# A nanobody against a two-helix surface of an hnRNP L-like protein

Two neighboring helices pose an awkward chemical problem when their exposed residues include valine, proline, glycine and phenylalanine. None has a polar side chain to steer a partner, so a binder must cover nonpolar surface without stranding the backbone groups it shields from water. The target here is heterogeneous nuclear ribonucleoprotein L-like isoform X2 from Dendronephthya gigantea, and the binder is a 125-residue nanobody. All structures and outcomes are computed predictions, with no experiment behind them.

Target sequence: MYSLKKESNPIPNPLHDTPPSRVIHCRAVADGTKETDLIGVLQPFGKITYVALLPKIRQALVEFEDIDSAVALVRFAQGNPIVLLGRQMYVNFSKSQEIKRLLNTKISIPAPRSLKSPNI

Starting nanobody: QVQLVESGGGVVQTGDSLMLSCTVSGHISERSLMGWFRQTPRKQREFVAAIGNSGLLLIYGNSVKGRFTVSRDNAKNMVYLRMNSLKPEDTAVYFCAVRKAPGGPYISASDVDYWGQGTQVTVSS

Folding the sequences together gives this model.
Amino acid sequence: MYSLKKESNPIPNPLHDTPPSRVIHCRAVADGTKETDLIGVLQPFGKITYVALLPKIRQALVEFEDIDSAVALVRFAQGNPIVLLGRQMYVNFSKSQEIKRLLNTKISIPAPRSLKSPNI
Amino acid sequence: QVQLVESGGGVVQTGDSLMLSCTVSGHISERSLMGWFRQTPRKQREFVAAIGNSGLLLIYGNSVKGRFTVSRDNAKNMVYLRMNSLKPEDTAVYFCAVRKAPGGPYISASDVDYWGQGTQVTVSS
């Protein structure tokens, strides 16, 4: 179930042109979500090494230790909703992989606007 | 080193509800998935439901979605399966199962590290 890409604003269901990454971009994160909630719902896919919660824009970045874990999560989400605090959360690969390699303790992707993500 | 003991099986009628319990002993990591499979004669074990250690990730097989609920109580080391609106097709031996190591979301029988002995559920017409 690969999702078809919309214009330049990817949706989890269609085909995506974002390459696999250890960093997952989460959208539509429910209000009131804490880092422990994100870890709790996502860590069955693999070891999480970093979480950046962006509550003002209802987004988050989650880094897995292994890229295979991130791939498994994205593929799972294409056929199975991930629900957190009563709301479906959408996940896809992030482009922050290149920047993350240079930073030990933070993500340098624009925190309040992680991408030029136009939707959600 | 992990032991799983199911209970709560029995004979019920179509439309009834039943709750299965699984007692877990031994160490279970925070990244584990626990859940339920079922098996009828001459068929492979079918995935029923799974739940992550935190209780936040819930996964259901298509044939039980909307009718069954998986849950857990970590203080008691218990995993539950509440089965509502039971049908004769739900007749099977139900197995509690644990996948210890993460490796993806797939809940096939080949990914299970520990099985319980199973408990019979029979749904009469």

Numbering is sequential along each chain, without an antibody scheme. Each mutant is made from and compared with the template, the best design so far.

## The loops around target P44

In the starting model, binder CDR2 lies along the target helix spanning D37 to F45 and reaches F76 on the second helix. CDR1 and CDR3 gather around target P44 and G46.

Relative to the starting template, N53W in CDR2 seems to disfavor the predicted complex. Binder N53 has no stable contact, and with tryptophan the nanobody cannot be placed reliably. The large ring may be hard to accommodate in this version of the loops, though no contact shows that.

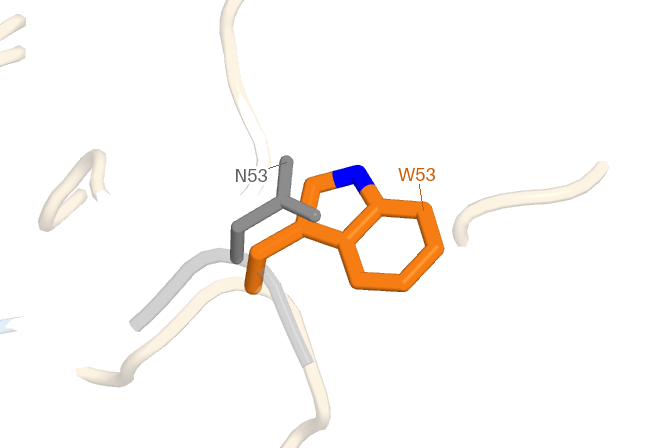
N53W, with no target residue near enough to draw; close-ups show the old side chain in gray, the new in orange and target residues in blue. In every panel, a dashed line is a polar contact in that particular model; some don't hold up in repeat predictions, and the text doesn't count them.

P102G in CDR3 improves predicted binding and enters the template. The proline rests against target G46, whereas glycine only grazes target P44. Thinner contact does not explain a gain, although a freer backbone might help this particular loop settle.

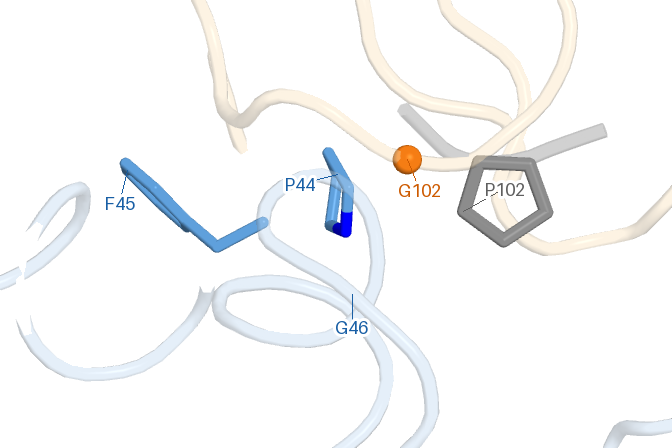
P102G beside target P44, F45 and G46.

Introduced into the template, R31G/G104V produces a loss in predicted binding. In CDR1, R31 lies against target Q43 and K47, while glycine merely brushes Q43 and P44. In CDR3, valine gives up the faint contacts G104 makes with target P44, F45 and A72. Both positions lose touch, so either could be responsible.

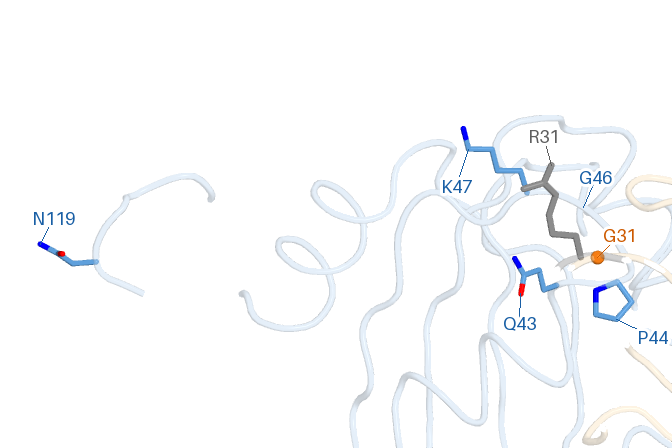
R31G with target Q43, P44, G46 and K47.

The model suggests that G52N/R99M greatly loosens binding. Binder G52 in CDR2 and R99 in CDR3 both skim target P44 in the template, but the mutant has no dependable placement. Such light contacts explain little, and the effects of the substitutions cannot be separated.

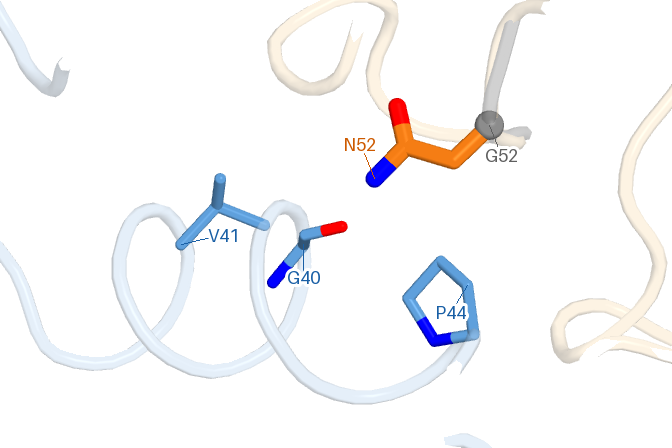
G52N laid onto the template's pose, near target G40, V41 and P44.

Against the template, G102P/Y106V in CDR3 appears to favor complex formation in the model, and both substitutions are kept. The restored proline meets target G46 again, and valine drops the tyrosine's glancing contact with target R75. This mutant differs from the start only by Y106V, so valine seems helpful alongside P102, for reasons the contacts do not reveal.

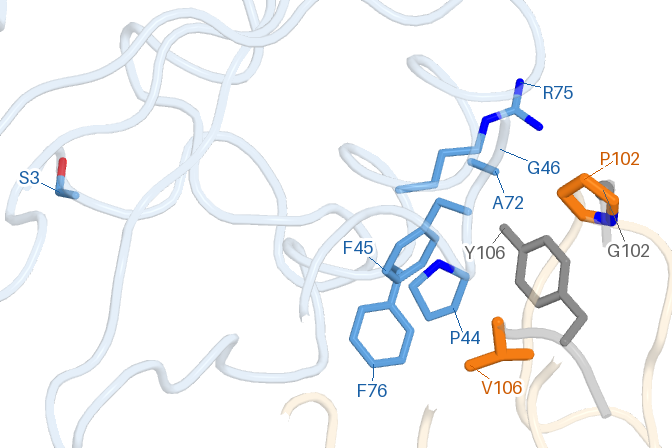
G102P/Y106V with target P44, F45, G46, A72, R75 and F76.

G52N/R99Y improves computed binding and becomes the template. Binder N52 hydrogen-bonds to the backbone of target G40 and leans on P44, while binder Y99 loses the arginine's bond to the target P44 backbone. The nanobody also shifts: its A101 meets target P44, its P102 moves onto target F76, its P105 backbone bonds to target N80, and its L57 leaves target P44. An amide suits the accessible backbone of a glycine, but the gain may belong to the whole rearrangement.

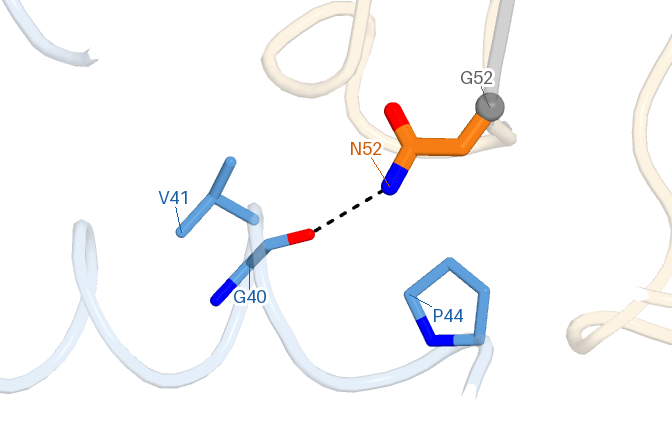
G52N near target G40, V41 and P44, with the old binder laid onto the new pose.

## The flank facing the target's C-terminal tail

Placed in CDR1, I28S produces a large loss in predicted binding. Binder I28 has no persistent target contact, yet the serine mutant cannot be positioned with confidence. The isoleucine may support the loop from within, a job a small polar residue would do poorly.

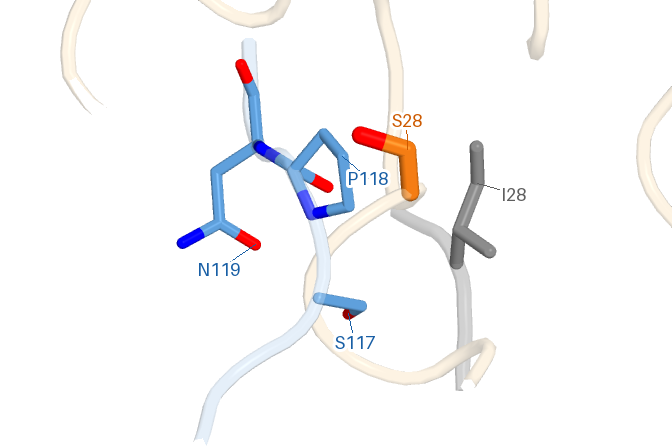
I28S laid onto the template's pose, with target S117, P118 and N119.

The modeled complex suggests that N53W/Y99M tightens binding, and the pair joins the template. Where binder N53 makes no lasting contact, tryptophan spreads along target L115, K116, S117 and P118. Binder position 99 stays out of contact before and after. The broad ring is a plausible source of the gain, though it is not tested alone here. Since N53W hurts the starting design, its value apparently depends on the surrounding loops.

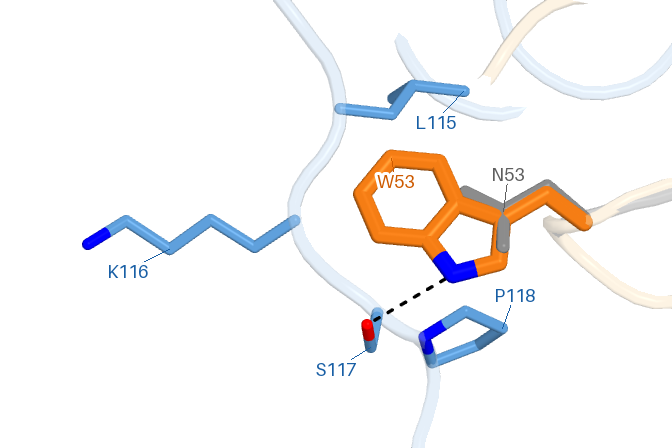
N53W with target L115, K116, S117 and P118.

## CDR3 and the target's phenylalanines

Relative to the template, R31H/P102L seems to strongly disfavor the predicted complex. Binder R31 lies across target P44, G46 and K47; histidine keeps G46 and bonds to the Q43 backbone. Binder L102 retains the proline's contact with target F76, adding F45 and a backbone-to-backbone hydrogen bond with P44. The pose shifts, however, and although binder L57 regains target P44, binder A101 loses it and W53 leaves target P118. The new bonds may not repay that displacement.

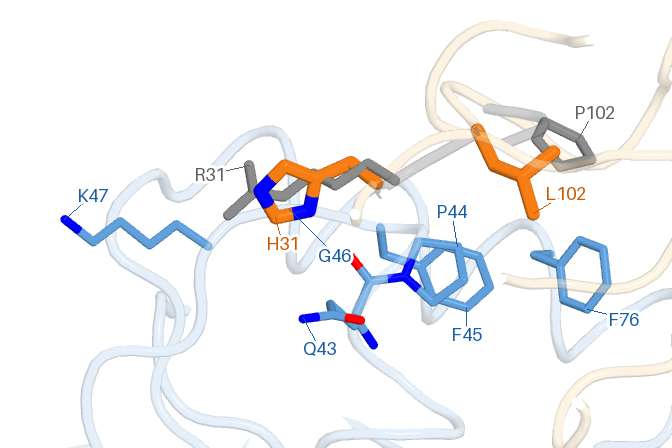
R31H/P102L among target Q43, P44, F45, G46, K47 and F76.

L57I/P102Y sharply weakens predicted binding. In the template, binder L57 bridges target V41, F45 and F76, with binder P102 also on F76. The mutant docks differently, with I57 against target Y50 and L103, and Y102 against target R113. Such a move suggests that the altered loops no longer fit the original patch.

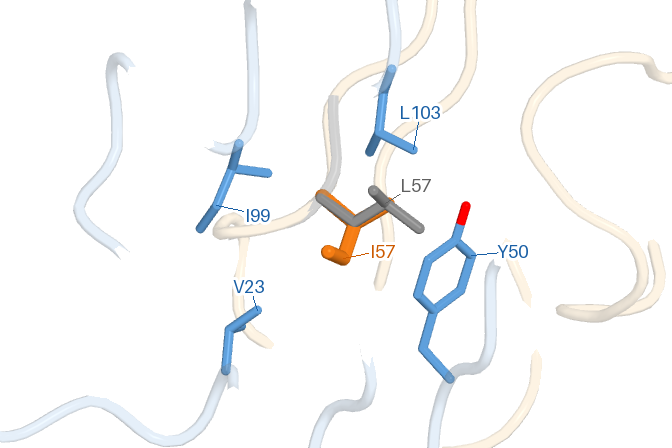
L57I near target V23, Y50, I99 and L103, with the old binder laid onto the new pose.

Introduced into the template, I59V/G103F produces essentially no net change in predicted binding and is not kept. In CDR2, valine preserves the isoleucine's contact with target F76 and adds N80. Binder G103 only grazes target A72 and R75, whereas phenylalanine covers both, along with V71. Extra contact at this rim seems to bring little, unless the substitutions offset each other.

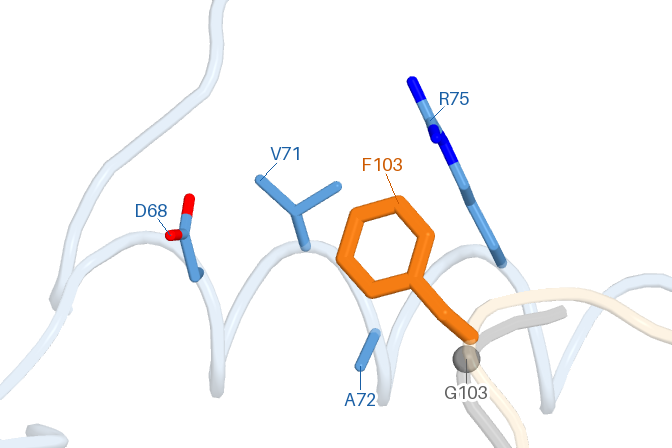
G103F beside target D68, V71, A72 and R75.

The model indicates that P102M loosens binding considerably. Methionine loses the proline's hold on target F76, and binder W53 comes away from target P118. This single substitution suggests that, in the present pose, proline provides both a compact surface for the aromatic ring and a backbone constraint felt across the interface.

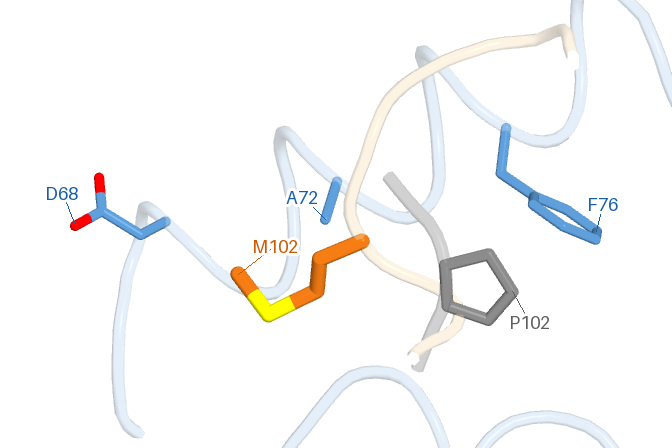
P102M with target D68, A72 and F76.

Compared with the template, P102I/G103E is predicted to strongly disfavor complex formation. Isoleucine keeps target F76, adds P44 and F45, and bonds backbone to backbone with P44. Glutamate only brushes target A72, where glycine also reaches R75. The pose shifts: binder R31 gains target Q43 and binder L57 gains target P44, but the binder's E30 backbone bond to target Q43 goes, as do its W53 contact with target P118 and A101 contact with target P44. The resemblance to R31H/P102L suggests that a branched residue here displaces the nanobody, though the added charge may also matter.

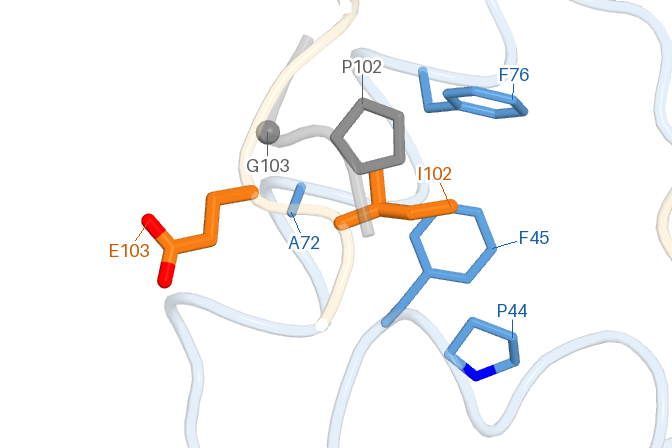
P102I/G103E with target P44, F45, A72 and F76.

## CDR2 and the edges of the helix pair

L57V greatly weakens predicted binding. The leucine spans target V41, F45 and F76, and with valine no reliable complex emerges. Valine is shorter and branches next to the backbone, so reach and shape probably matter here beyond simple hydrophobicity.

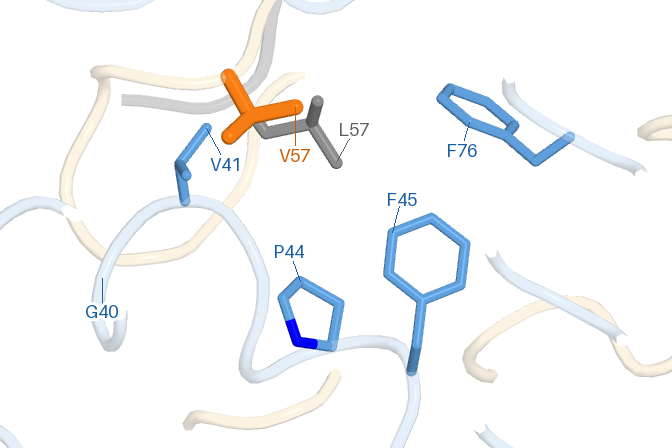
L57V laid onto the template's pose, with target V41, P44, F45 and F76.

Added to the template, L56G/L57M produces a large loss in computed binding. Binder L56 covers target D37, G40 and V41, next to the nonpolar patch under binder L57, and the mutant's placement is uncertain. Glycine removes that cover and methionine replaces a branched side chain with a flexible one; either could unseat the loop.

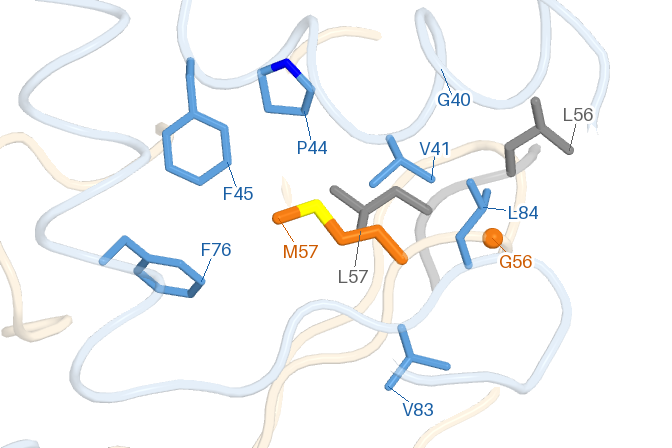
L56G/L57M with target G40, V41, F45, F76 and L84.

The prediction is that L56F/P102L loosens binding severely. It alters both the leucine over target G40 and V41 and the proline on target F76, leaving no trustworthy pose. Phenylalanine may be too bulky so close to the helix, but losing the proline could be enough by itself.

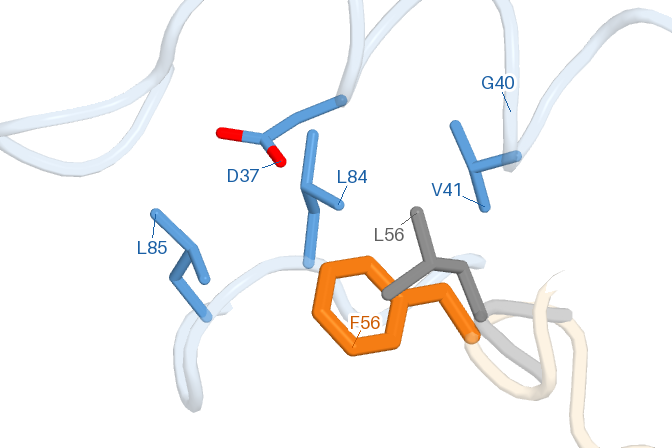
L56F laid onto the template's pose, near target D37, G40, V41, L84 and L85.

Relative to the template, N52L/P105F seems to heavily disfavor the modeled complex. Binder N52 bonds to target G40 and the binder P105 backbone to target N80, whereas the mutant finds no convincing position. Leucine cannot replace the amide's hydrogen bond, and phenylalanine may reshape the CDR3 turn, so either is a plausible cause.

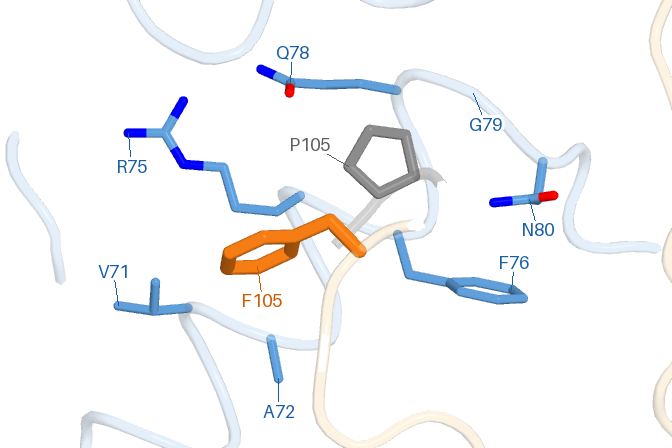
P105F with target A72, R75, F76, G79 and N80.

L56A/G103R weakens predicted binding. Alanine retains target G40 and V41 but loses the leucine's reach to D37. In place of glycine's faint contacts, arginine lies against target A72 and bonds to the D68 backbone. A peripheral hydrogen bond may be poor compensation for reduced helix cover, though arginine could carry its own cost.

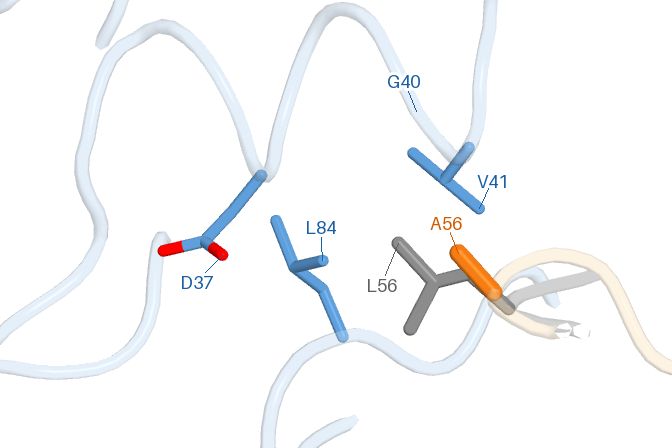
L56A with target D37, G40, V41 and L84.

## The interface as a whole

The best design is the template established by N53W/Y99M, which differs from the start by G52N/N53W/R99M/Y106V. It is predicted to bind far better than the start, with a confidently modeled interface. It includes G52N/R99M, a pair that fares very badly in an earlier template, so a substitution has to be judged in its sequence context.

Final nanobody: QVQLVESGGGVVQTGDSLMLSCTVSGHISERSLMGWFRQTPRKQREFVAAINWSGLLLIYGNSVKGRFTVSRDNAKNMVYLRMNSLKPEDTAVYFCAVMKAPGGPVISASDVDYWGQGTQVTVSS

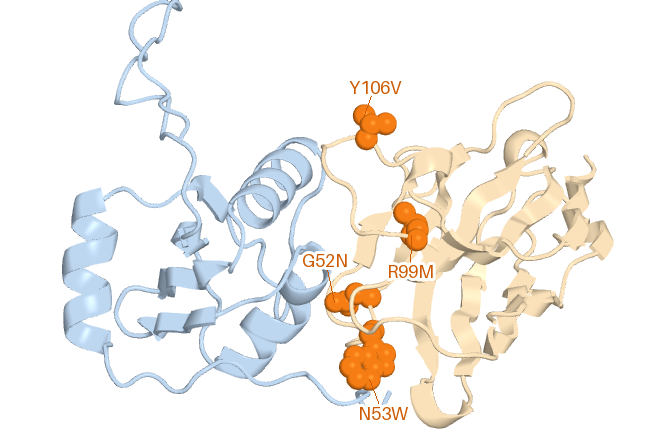
The final complex, with the target in pale blue, the binder in pale orange and side chains that differ from the start as orange spheres.

The predictions favor a closely fitted nonpolar center. That means leucine at binder position 56 over target D37, G40 and V41, leucine at 57 reaching target V41, F45 and F76, and an aliphatic residue at 59 on target F76. Binder L33 and A101 cover target P44, and in this pose binder position 102 prefers proline against target F76.

Around that center, the favored design bonds its small polar N52 and S54 to the target G40 backbone, and its E30 and P105 backbones to target Q43 and N80, respectively. The long binder R31 lies over target P44, G46 and K47, while binder W53, given suitable neighbors, offers an aromatic face to the target's tail.

The predictions argue against shortening the CDR2 leucines, putting larger residues at binder position 102, or making binder I28 small and polar because it looks idle. Bulk or charge at binder position 103 brings no modeled gain in the combinations tried, and a new hydrogen bond is no assurance of better predicted binding when established contacts are lost with it.